Nanobody Substitutions Against Streptomycin 3''-Adenylyltransferase

The target is streptomycin 3''-adenylyltransferase, an enzyme that inactivates the antibiotic streptomycin by attaching an AMP group to it. The binder is a nanobody, a single antibody domain that makes contact mainly through three loops, CDR1, CDR2 and CDR3. Nothing described here has been made or tested in a laboratory: the structures and the effects on binding are all computed predictions.

Target sequence: MNQLRETVGWADRVLGGNLIGAYLHGSSVLGGLKPASDVDVLLVSRRSMDEQERRALLEGLLSISGSGDTARPVELTVVVQSEVRPWRYSPTCDFLYGEWLRADYEAGTVPRAEPMPDLALLISMTLTGDAPLTGPRPAQVLDPVPHADLVRASVAGIPELLDDLEGDTRNVLLTLARIWATLATGRIMPKDAAADWAVGQLPPEHRAVLEHARQLYLTCSYAEESWSEALGTRVRPHVDGVLAEIERLSSGAG

Starting nanobody sequence: QVKLQESGGGLVQPGESLTLSCAVSVRLSSIYALGWYRQAPGKQREMVASITNAGSTKYLDSVKGRFTVSRDNTKNTVKLQMNSLKPEDTAIYYCNALQMFRYGGEDYWGQGTQVTVSS

Backbone model:
């Protein structure tokens, strides 16, 4: 709560009249919010931020994220309205703050405008959640994202996702399940719900790997993540099966 | 992927001090939050102290004023200074690291170190 007010308040002071609105997205609006979840905010601006605005926003977010009584990590994304209304693929992210990038910020990186296909998902979640922190309702300032572009965005992220398969197996499997569920159903589900849906779609020989990943996720177990040799050998065949389904849905949607 | 190794546990008398240390296998700049949890026999694991990469600290009420958590980014360690120890502080103490990724966070745990405060 205090972090949301601080985040929006700082954004308003930095952007001033450039700020059209601030909106919740992510876990807060998908219905799967956990007590330790990120604070996920989308800002819609009138124009691209200049260097001074970028440095000021970054400096404040470094101080706000992970601070205060709740100490939640902040994720903040800025889009310029004219870059996403009318909607077009691939939209430009004007500024991205996330705690996985803190080392880069501390080394001197200042977030810059760059293409970000994930905005298709962020904007869709923002519209569905309809949760303004300030400004007009999201539907008054953003356009809907066509299903075909949700498909393109989800598929575009798969190569980078797969780079983490050995180091972050649980999260990769769950994210693939969510991509598959999104393509198949048109809805963006919480990870546990998407995994449950995907298990129901899989042939029996491919279910165990995903069931294990889901169980690790749901128990919030902090024991060492462990993949038996038998399950470990099933990971790649499972991934290949899911990728084949994603490819089929991408081509068929065409 | 992130490995944590605790040290500094032991047997002490009431009122004495201990310093727990946790060596972290990656640069602390890649870790969002570091902390100490404890588990007494037959009880649930509980958070004792945590420190975020922004320096924000949080403490279990019963240890406030007695325990201090700190991180040393140069040595890749997190420490718990435990002063004025009481028998009820007896537990296995676990180091924890929370690493944030684009699509979620991942917790890592050490094997634990025993702290025993004689009654």
């Amino acid at each position: 709560m205090n972090q949301l007010r601080e985040t929006v308040g700082w954004a308003d002071r930095v952007l001033g009249g450039n700020l059209i609105g601030a909106y919740l997205h992510g876990s807060s609006v998908l219905g799967g919010l956990k007590p330790a979840s990120d604070v996920d905010v989308l800002l819609v601006s009138r124009r691209s931020m200049d260097e001074q605005e970028r440095r000021a926003l970054l400096e404040g977010l470094l101080s706000i994220s992970g601070s205060g009584d709740t100490a939640r990590p902040v994720e903040l994304t800025v889009v310029v309205q004219s870059e996403v209304r009318p909607w077009r693929y691939s939209p430009t992210c004007d500024f991205l703050y996330g705690e996985w990038l803190r080392a880069d910020y501390e080394a001197g990186t200042v977030p810059r405008a760059e293409p970000m296909p994930d905005l298709a998902l962020l904007i869709s979640m923002t519209l569905t959640g309809d949760a303004p922190l300030t400004g007009p309702r999201p539907a008054q300032v953003l356009d809907p994202v066509p299903h075909a572009d949700l498909v393109r965005a989800s598929v575009a992220g798969i190569p980078e996702l797969l780079d983490d398969l050995e180091g972050d197996t649980r999260n990769v499997l769950l994210t693939l399940a969510r991509i598959w569920a999104t393509l198949a159903t048109g809805r963006i589900m919480p990870k546990d719900a998407a995994a449950d849906w995907a298990v129901g779609q899989l042939p029996p020989e491919h279910r165990a790997v995903l069931e294990h990943a889901r169980q690790l996720y749901l128990t919030c177990s902090y024991a060492e993540e462990s993949w038996s040799e038998a399950l470990g050998t099933r990971v790649r065949p499972h991934v290949d099966g899911v990728l084949a389904e994603i490819e089929r849905l991408s081509s068929g949607a065409g | 992927q992130v490995k944590l190794q605790e040290s500094g546990g032991g047997l002490v008398q009431p009122g004495e001090s201990l310093t727990l240390s946790c060596a972290v296998s990656v640069r602390l700049s890649s870790i969002y939050a570091l902390g100490w949890y404890r588990q007494a026999p037959g009880k649930q694991r509980e958070m004792v102290a945590s420190i975020t990469n922004a320096g924000s600290t949080k403490y279990l009420d019963s240890v406030k004023g007695r325990f201090t958590v700190s991180r040393d980014n140069t040595k890749n360690t997190v420490k718990l200074q435990m002063n004025s120890l009481k028998p009820e502080d007896t537990a296995i103490y676990y180091c924890n690291a929370l690493q944030m990724f684009r699509y979620g966070g991942e917790d890592y745990w050490g094997q634990g170190t025993q702290v025993t405060v004689s009654s």

Residues are numbered sequentially along each chain, not by an antibody scheme. The site on the target has two halves. One is formed by the loop from Ser65 to Pro73 and the neighboring helix residues Glu99, Trp100, Arg102, Ala103 and Glu106. The other includes Asp118, the stretch from Glu160 to Thr175, Lys191, and the loop from Tyr222 to Glu225. Acidic and basic residues are mixed throughout.

In the starting model, CDR1 and CDR2 cover the first half. The binder's Tyr32 packs on the target's Gly66, Pro73 and Glu99, while Thr52, Asn53, Ser56 and Lys58 reach nearby positions. CDR3 spans both halves: Arg102 pairs with the target's Asp118, Tyr103 contacts Asp118 and Lys191, and Glu106 pairs with Arg170 while sitting close to the like-charged Asp168.

The modeled complex suggests that Ser29Arg + Tyr32Trp + Arg102His, versus the best design so far, here the starting nanobody, loosens binding to the target. Ser29 and Tyr32 are in CDR1, where Ser29 only grazes the target's Ala103 and Tyr32 also hydrogen-bonds to the backbone of Gly66 and Ala71. Arg102, in CDR3, packs on Trp100 and forms a salt bridge with Asp118. None of the three new side chains is placed reliably. A likely factor is that histidine, mostly uncharged at neutral pH, is a poor replacement for arginine opposite Asp118. The starting nanobody is kept.

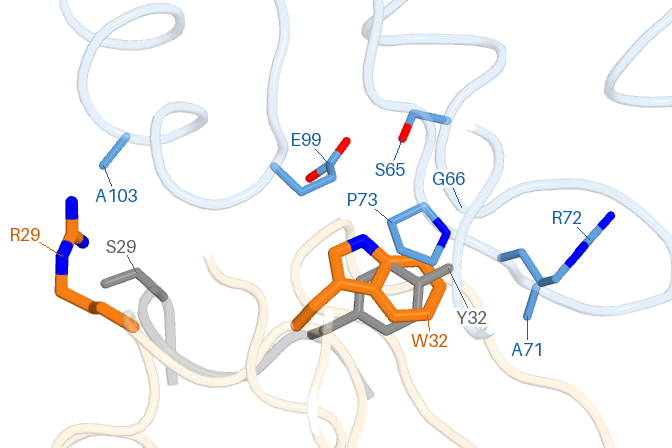
Close-up of Ser29Arg and Tyr32Trp, with the old side chains gray, the new ones orange, and target residues including Gly66, Pro73, Glu99 and Ala103 blue. Throughout, dashed lines are the polar contacts of just the one model drawn; some don't hold up in repeat predictions, and the text doesn't count them.

Quick pass on Tyr32Lys + Ser56Asp + Glu106Gln: the combination seems to hurt binding badly, by prediction. Tyr32 has the CDR1 role just described, Ser56 in CDR2 packs on the target's Ser67, and Glu106 in CDR3 holds the salt bridge with Arg170. The model gives no dependable position for any of the replacements. Lysine has no aromatic ring to lay against Gly66 and Pro73, which may be part of the trouble, but the three changes cannot be separated. The starting nanobody stays in place.

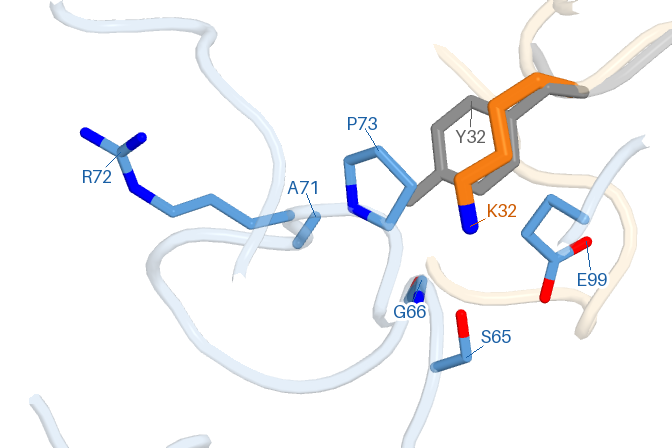
Close-up of Tyr32Lys, the variant laid onto the earlier design's pose, with target residues including Gly66, Ala71, Pro73 and Glu99.

Leu28Ile is expected to leave binding as is. Residue 28 lies in CDR1 but has no lasting contact with the target, either as leucine or as isoleucine. The two side chains are equally greasy and nearly the same size, so a small effect is unsurprising. The model does lose the hydrogen bond from Tyr32 to the backbone of the target's Gly66, without a noticeable predicted penalty. The substitution is not carried forward.

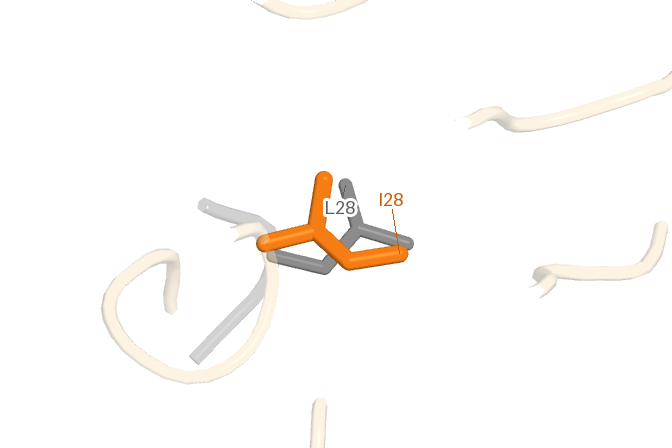
Close-up of Leu28Ile, with no target residue close enough to be drawn.

The Ser56Asn + Tyr103Arg + Gly104Lys variant has been scored against the best design so far. Its binding was judged far worse, again as a prediction. Ser56 packs on the target's Ser67. In CDR3, Tyr103 hydrogen-bonds to Asp118 and, through its own backbone, to Lys191, while Gly104 lightly touches Lys191. The replacements have no trustworthy modeled placement. Two of them bring positive charge close to the target's own Lys191, so repulsion may contribute. The starting nanobody remains the reference.

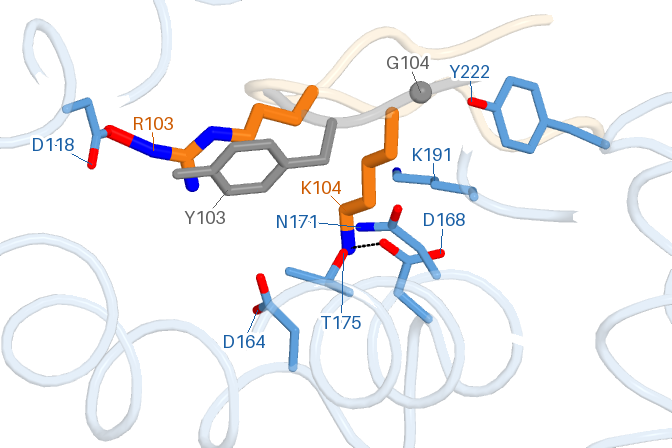
Close-up of Tyr103Arg and Gly104Lys, with target residues including Asp118, Asp168, Asn171 and Lys191.

The modeled complex suggests that Asn53Arg + Phe101Ser + Glu106Val, versus the best design so far, loosens binding to the target. In CDR2, Asn53 hydrogen-bonds to the target's Glu99 and packs on its Arg102. In CDR3, Phe101 makes slight contact with Trp100 and Asp168, and Glu106 pairs with Arg170. The new side chains cannot be located with confidence. Serine is much smaller than phenylalanine and lacks its ring, which may cost contact at position 101, though the other two changes may be just as responsible. The starting nanobody is retained.

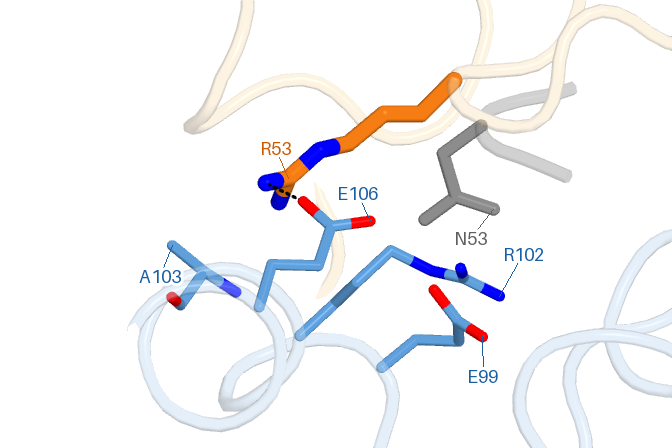
Close-up of Asn53Arg, with the target's Glu99, Arg102, Ala103 and Glu106.

Quick pass on Tyr32Phe: it seems to help binding, according to the prediction. This CDR1 substitution removes only the hydroxyl group. The hydrogen bonds to the backbone of the target's Gly66 and Ala71 go with it, but the ring still packs on Gly66, Pro73 and Glu99, and Ala54 in CDR2 now packs on Ser67. The ring appears to matter more here than the hydroxyl, perhaps because a polar group must give up water to be buried. The Tyr32Phe variant becomes the best design so far.

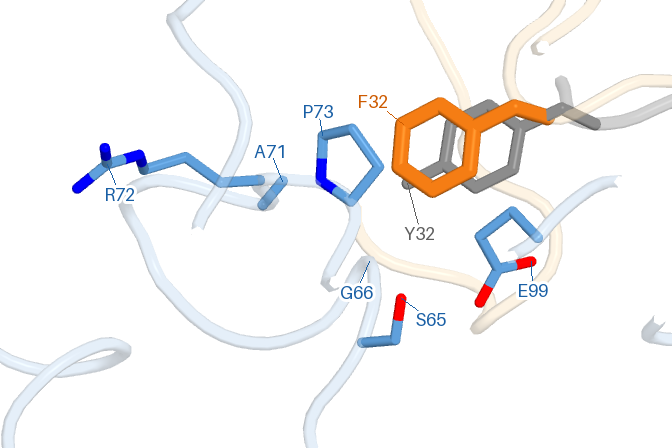
Close-up of Tyr32Phe, with target residues including Gly66, Ala71, Pro73 and Glu99.

Ser29Gly + Phe32Tyr is expected to weaken binding. The second substitution restores the original tyrosine in CDR1, and its hydrogen bonds to the backbone of Gly66 and Ala71 return along with the ring packing. Glycine at position 29 brushes the target's Glu99 and Ala103, little different from serine. Meanwhile Ala54 and Ser56 lose their packing on Ser67, and Ser56 loses a hydrogen bond to the backbone of Gly68. The result agrees with the previous comparison: the regained hydroxyl does not seem to repay its cost. Any share due to glycine is unknown. Phe32 stays.

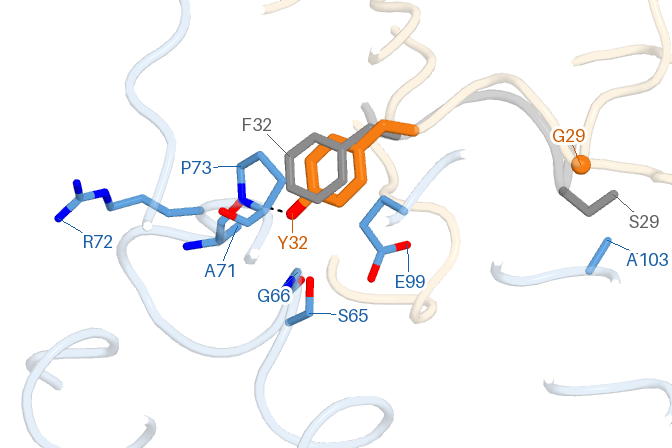
Close-up of Ser29Gly and Phe32Tyr, with target residues including Gly66, Ala71, Pro73, Glu99 and Ala103.

The Phe32Met + Ala54Tyr variant has been scored against the best design so far. Its binding was judged far worse in the prediction. Phe32 packs on the target's Gly66, Pro73 and Glu99, and Ala54, in CDR2, sits against Gly66 and Ser67. Neither methionine nor tyrosine is given a believable position. Methionine is greasy but not aromatic, and tyrosine is far bulkier than alanine, so either could be at fault. The design with Phe32 and Ala54 is kept.

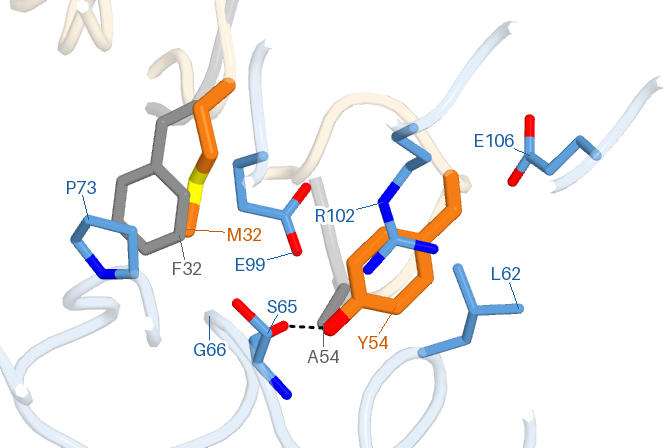
Close-up of Phe32Met and Ala54Tyr, with target residues including Gly66, Pro73, Glu99 and Arg102.

The modeled complex suggests that Phe32Leu, versus the best design so far, loosens binding to the target by a wide margin. This is a single change, so the predicted loss belongs to position 32 alone. Phenylalanine's contacts with Gly66, Pro73 and Glu99 have no reliable counterpart in the leucine model. Leucine is also hydrophobic, which suggests that greasiness is not enough and that the flat aromatic ring is what suits this surface. Phe32 is retained.

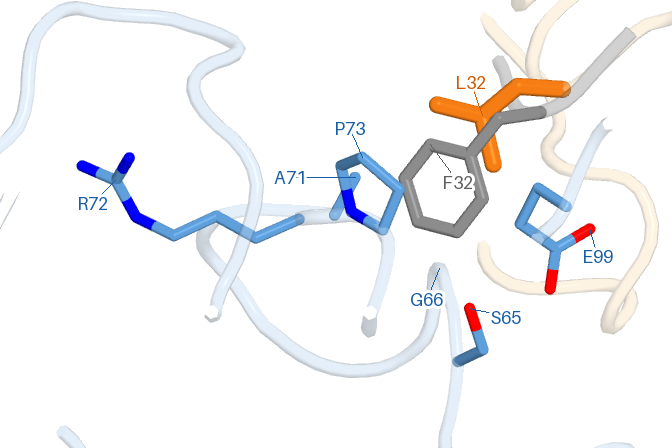
Close-up of Phe32Leu, with target residues including Gly66, Ala71, Pro73 and Glu99.

Quick pass on Ala54Pro + Gly105Asp: the pair seems to help binding, by prediction. Pro54, in CDR2, still packs on the target's Gly66 but no longer on Ser67, and the neighboring Asn53 loses its hydrogen bond to Glu99. In CDR3, Gly105 had no steady contact, whereas Asp105 forms a salt bridge with Arg170, and its backbone hydrogen-bonds to Arg170 and Asn171. Tyr103 also packs on Asp118. The new opposite-charge pairing is a plausible source of the gain, but proline's share was never isolated. Both substitutions are carried forward.

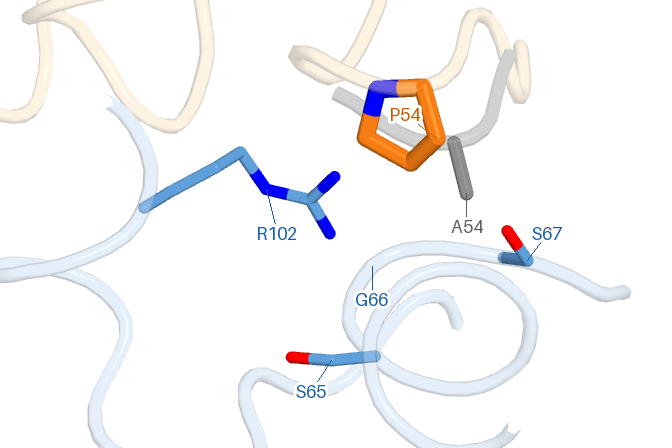
Close-up of Ala54Pro, with the target's Ser65, Gly66, Ser67 and Arg102.

Pro54Leu + Arg102Leu is expected to weaken binding severely. Pro54 packs on the target's Gly66, and Arg102 of the binder packs on Trp100 and forms a salt bridge with Asp118. Neither leucine has a dependable modeled position. Leucine carries no charge to pair with Asp118, a likely contributor that also fits the earlier combination containing Arg102His. The effect of Pro54Leu remains unresolved. Pro54 and Arg102 stay.

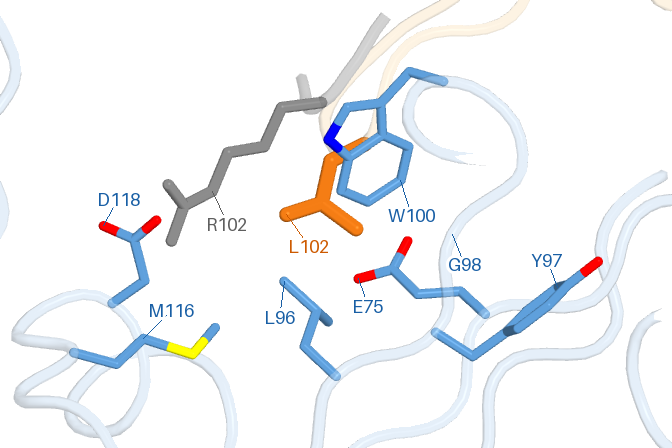
Close-up of Arg102Leu, the variant laid onto the earlier design's pose, with target residues including Trp100, Met116 and Asp118.

The Asn53Glu + Phe101Glu variant has been scored against the best design so far. Its binding was judged far worse, as a prediction. Asn53, in CDR2, packs on the target's Arg102, and Phe101, in CDR3, lightly touches Trp100 and Asp168. Neither glutamate is placed convincingly. At position 101 the new negative charge would lie near the target's Asp168, so repulsion is a reasonable suspicion, although the two changes were not tried apart. Asn53 and Phe101 are kept.

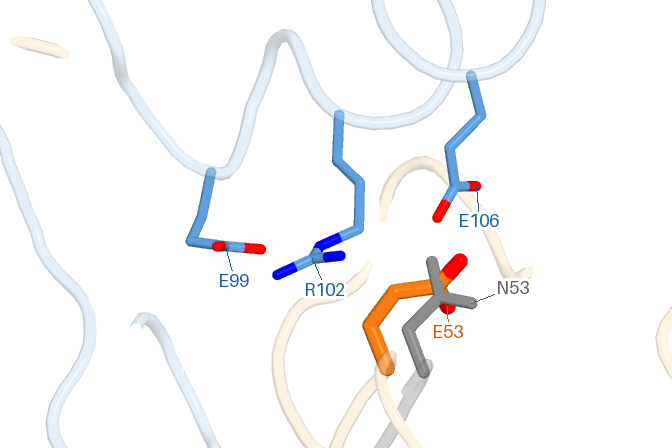
Close-up of Asn53Glu, with the target's Glu99, Arg102 and Glu106.

The modeled complex suggests that Glu106Ser, versus the best design so far, does not change binding to the target. In CDR3, Glu106 forms a salt bridge with the target's Arg170 but lies close to the like-charged Asp168 and Glu225. Serine gives up the salt bridge and instead hydrogen-bonds to Asp168, and Tyr103 gains packing on Leu161. Losing an attraction and a repulsion together may roughly balance. The substitution is not adopted at this point.

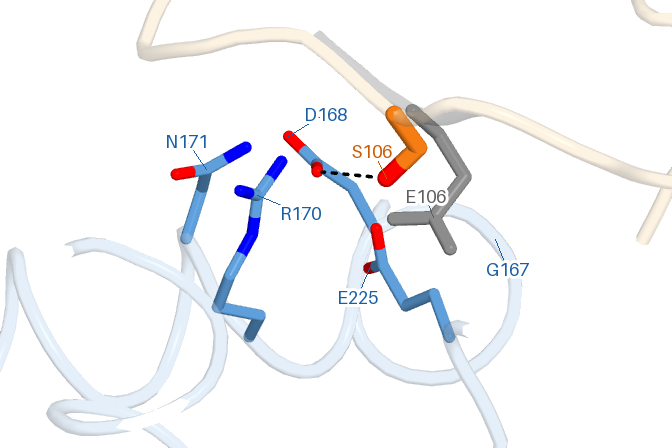
Close-up of Glu106Ser, with the target's Gly167, Asp168, Arg170, Asn171 and Glu225.

Quick pass on Arg27Gly + Ala33Glu + Glu106Ser: the combination seems to help binding, by prediction. Residues 27 and 33 lie in CDR1, and neither has a steady target contact before or after. Ser106 hydrogen-bonds to the target's Asp168 and to the backbone of Gly167. Elsewhere, the binder's Ser29 packs on the target's Ala103 and hydrogen-bonds to the target's Glu106, and Trp109 packs on Glu224. Since Glu106Ser alone was predicted neutral, the CDR1 changes probably matter, by themselves or in combination, but the contacts do not show how. All three substitutions enter the best design so far.

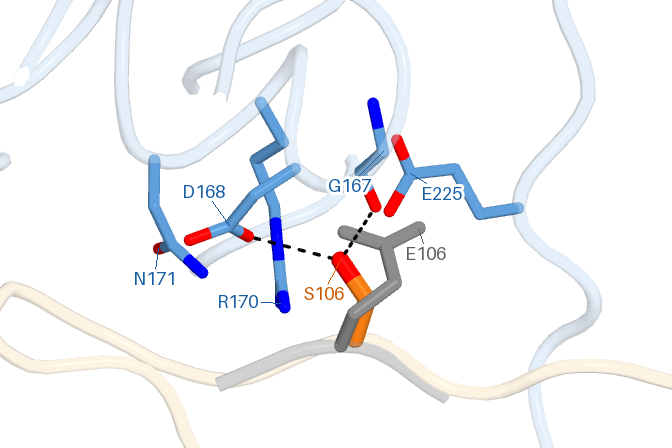
Close-up of Glu106Ser in the three-substitution variant, with the target's Gly167, Asp168, Arg170, Asn171 and Glu225.

Thr52Glu + Gly104Tyr + Asp107Asn is expected to weaken binding greatly. Thr52, in CDR2, packs on the target's Gly66 and hydrogen-bonds to its backbone. In CDR3, Gly104 lies lightly against Asp168, Asn171 and Lys191, while Asp107 has no steady contact. None of the replacements is positioned reliably. Tyrosine is much larger than glycine and may not fit so close to the target, but the three effects cannot be divided. The previous design stands.

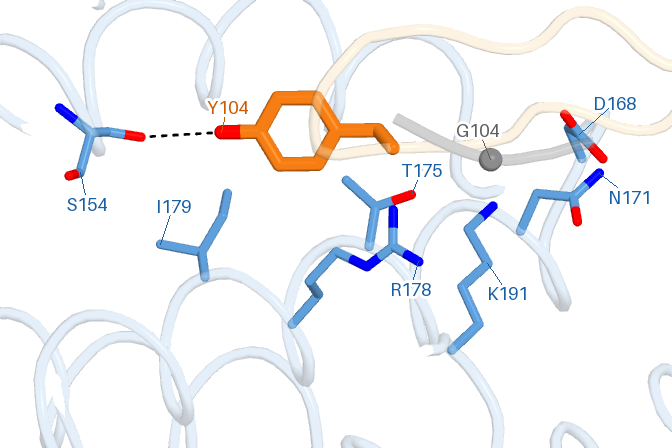
Close-up of Gly104Tyr, with target residues including Asp168, Asn171, Thr175 and Lys191.

The overall best is therefore the design carrying Arg27Gly, Tyr32Phe, Ala33Glu, Ala54Pro, Gly105Asp and Glu106Ser, which is predicted to bind far better than the starting nanobody.

Final nanobody sequence: QVKLQESGGGLVQPGESLTLSCAVSVGLSSIFELGWYRQAPGKQREMVASITNPGSTKYLDSVKGRFTVSRDNTKNTVKLQMNSLKPEDTAIYYCNALQMFRYGDSDYWGQGTQVTVSS

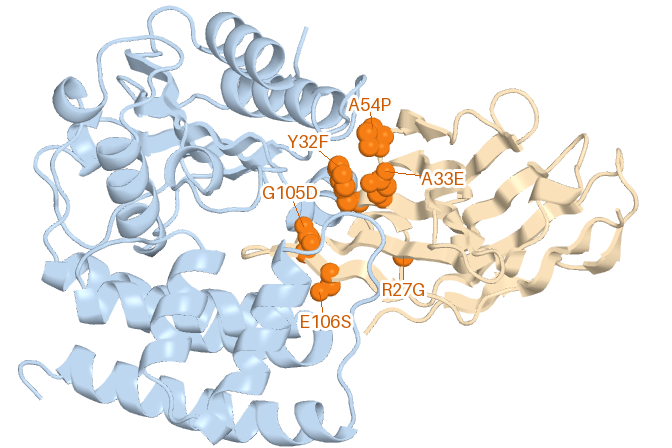
The whole final complex, with the target pale blue, the binder pale orange, and the side chains that differ from the start shown as orange spheres.

What does this target want from a binder? At position 32, the predictions favor phenylalanine, whose ring packs on Gly66, Pro73 and Glu99. Tyrosine is second best, leucine alone is predicted to be much worse, and lysine, methionine and tryptophan appeared only in losing combinations. Beside it in CDR2, the modeled interface uses Thr52, Asn53, Pro54 and Ser56, all modest in size. Larger or charged replacements there fared poorly, though always alongside other changes.

In CDR3, the predictions favor keeping Arg102, with its positive charge facing Asp118, and Tyr103, which reaches Asp118, Leu161 and Lys191. Phe101 packs on Asp164 and Asp168 in the final model, and a negative charge there looks unwise. Gly104 is best left small. Asp105 suits Arg170, while position 106 tolerates either glutamate or serine. Trp109, never varied, packs on Tyr222 and Glu224. The broad advice is to keep an aromatic ring on the Gly66 and Pro73 surface, match opposite charges at Asp118 and Arg170, and avoid bulk or like charge where the binder lies close to the target.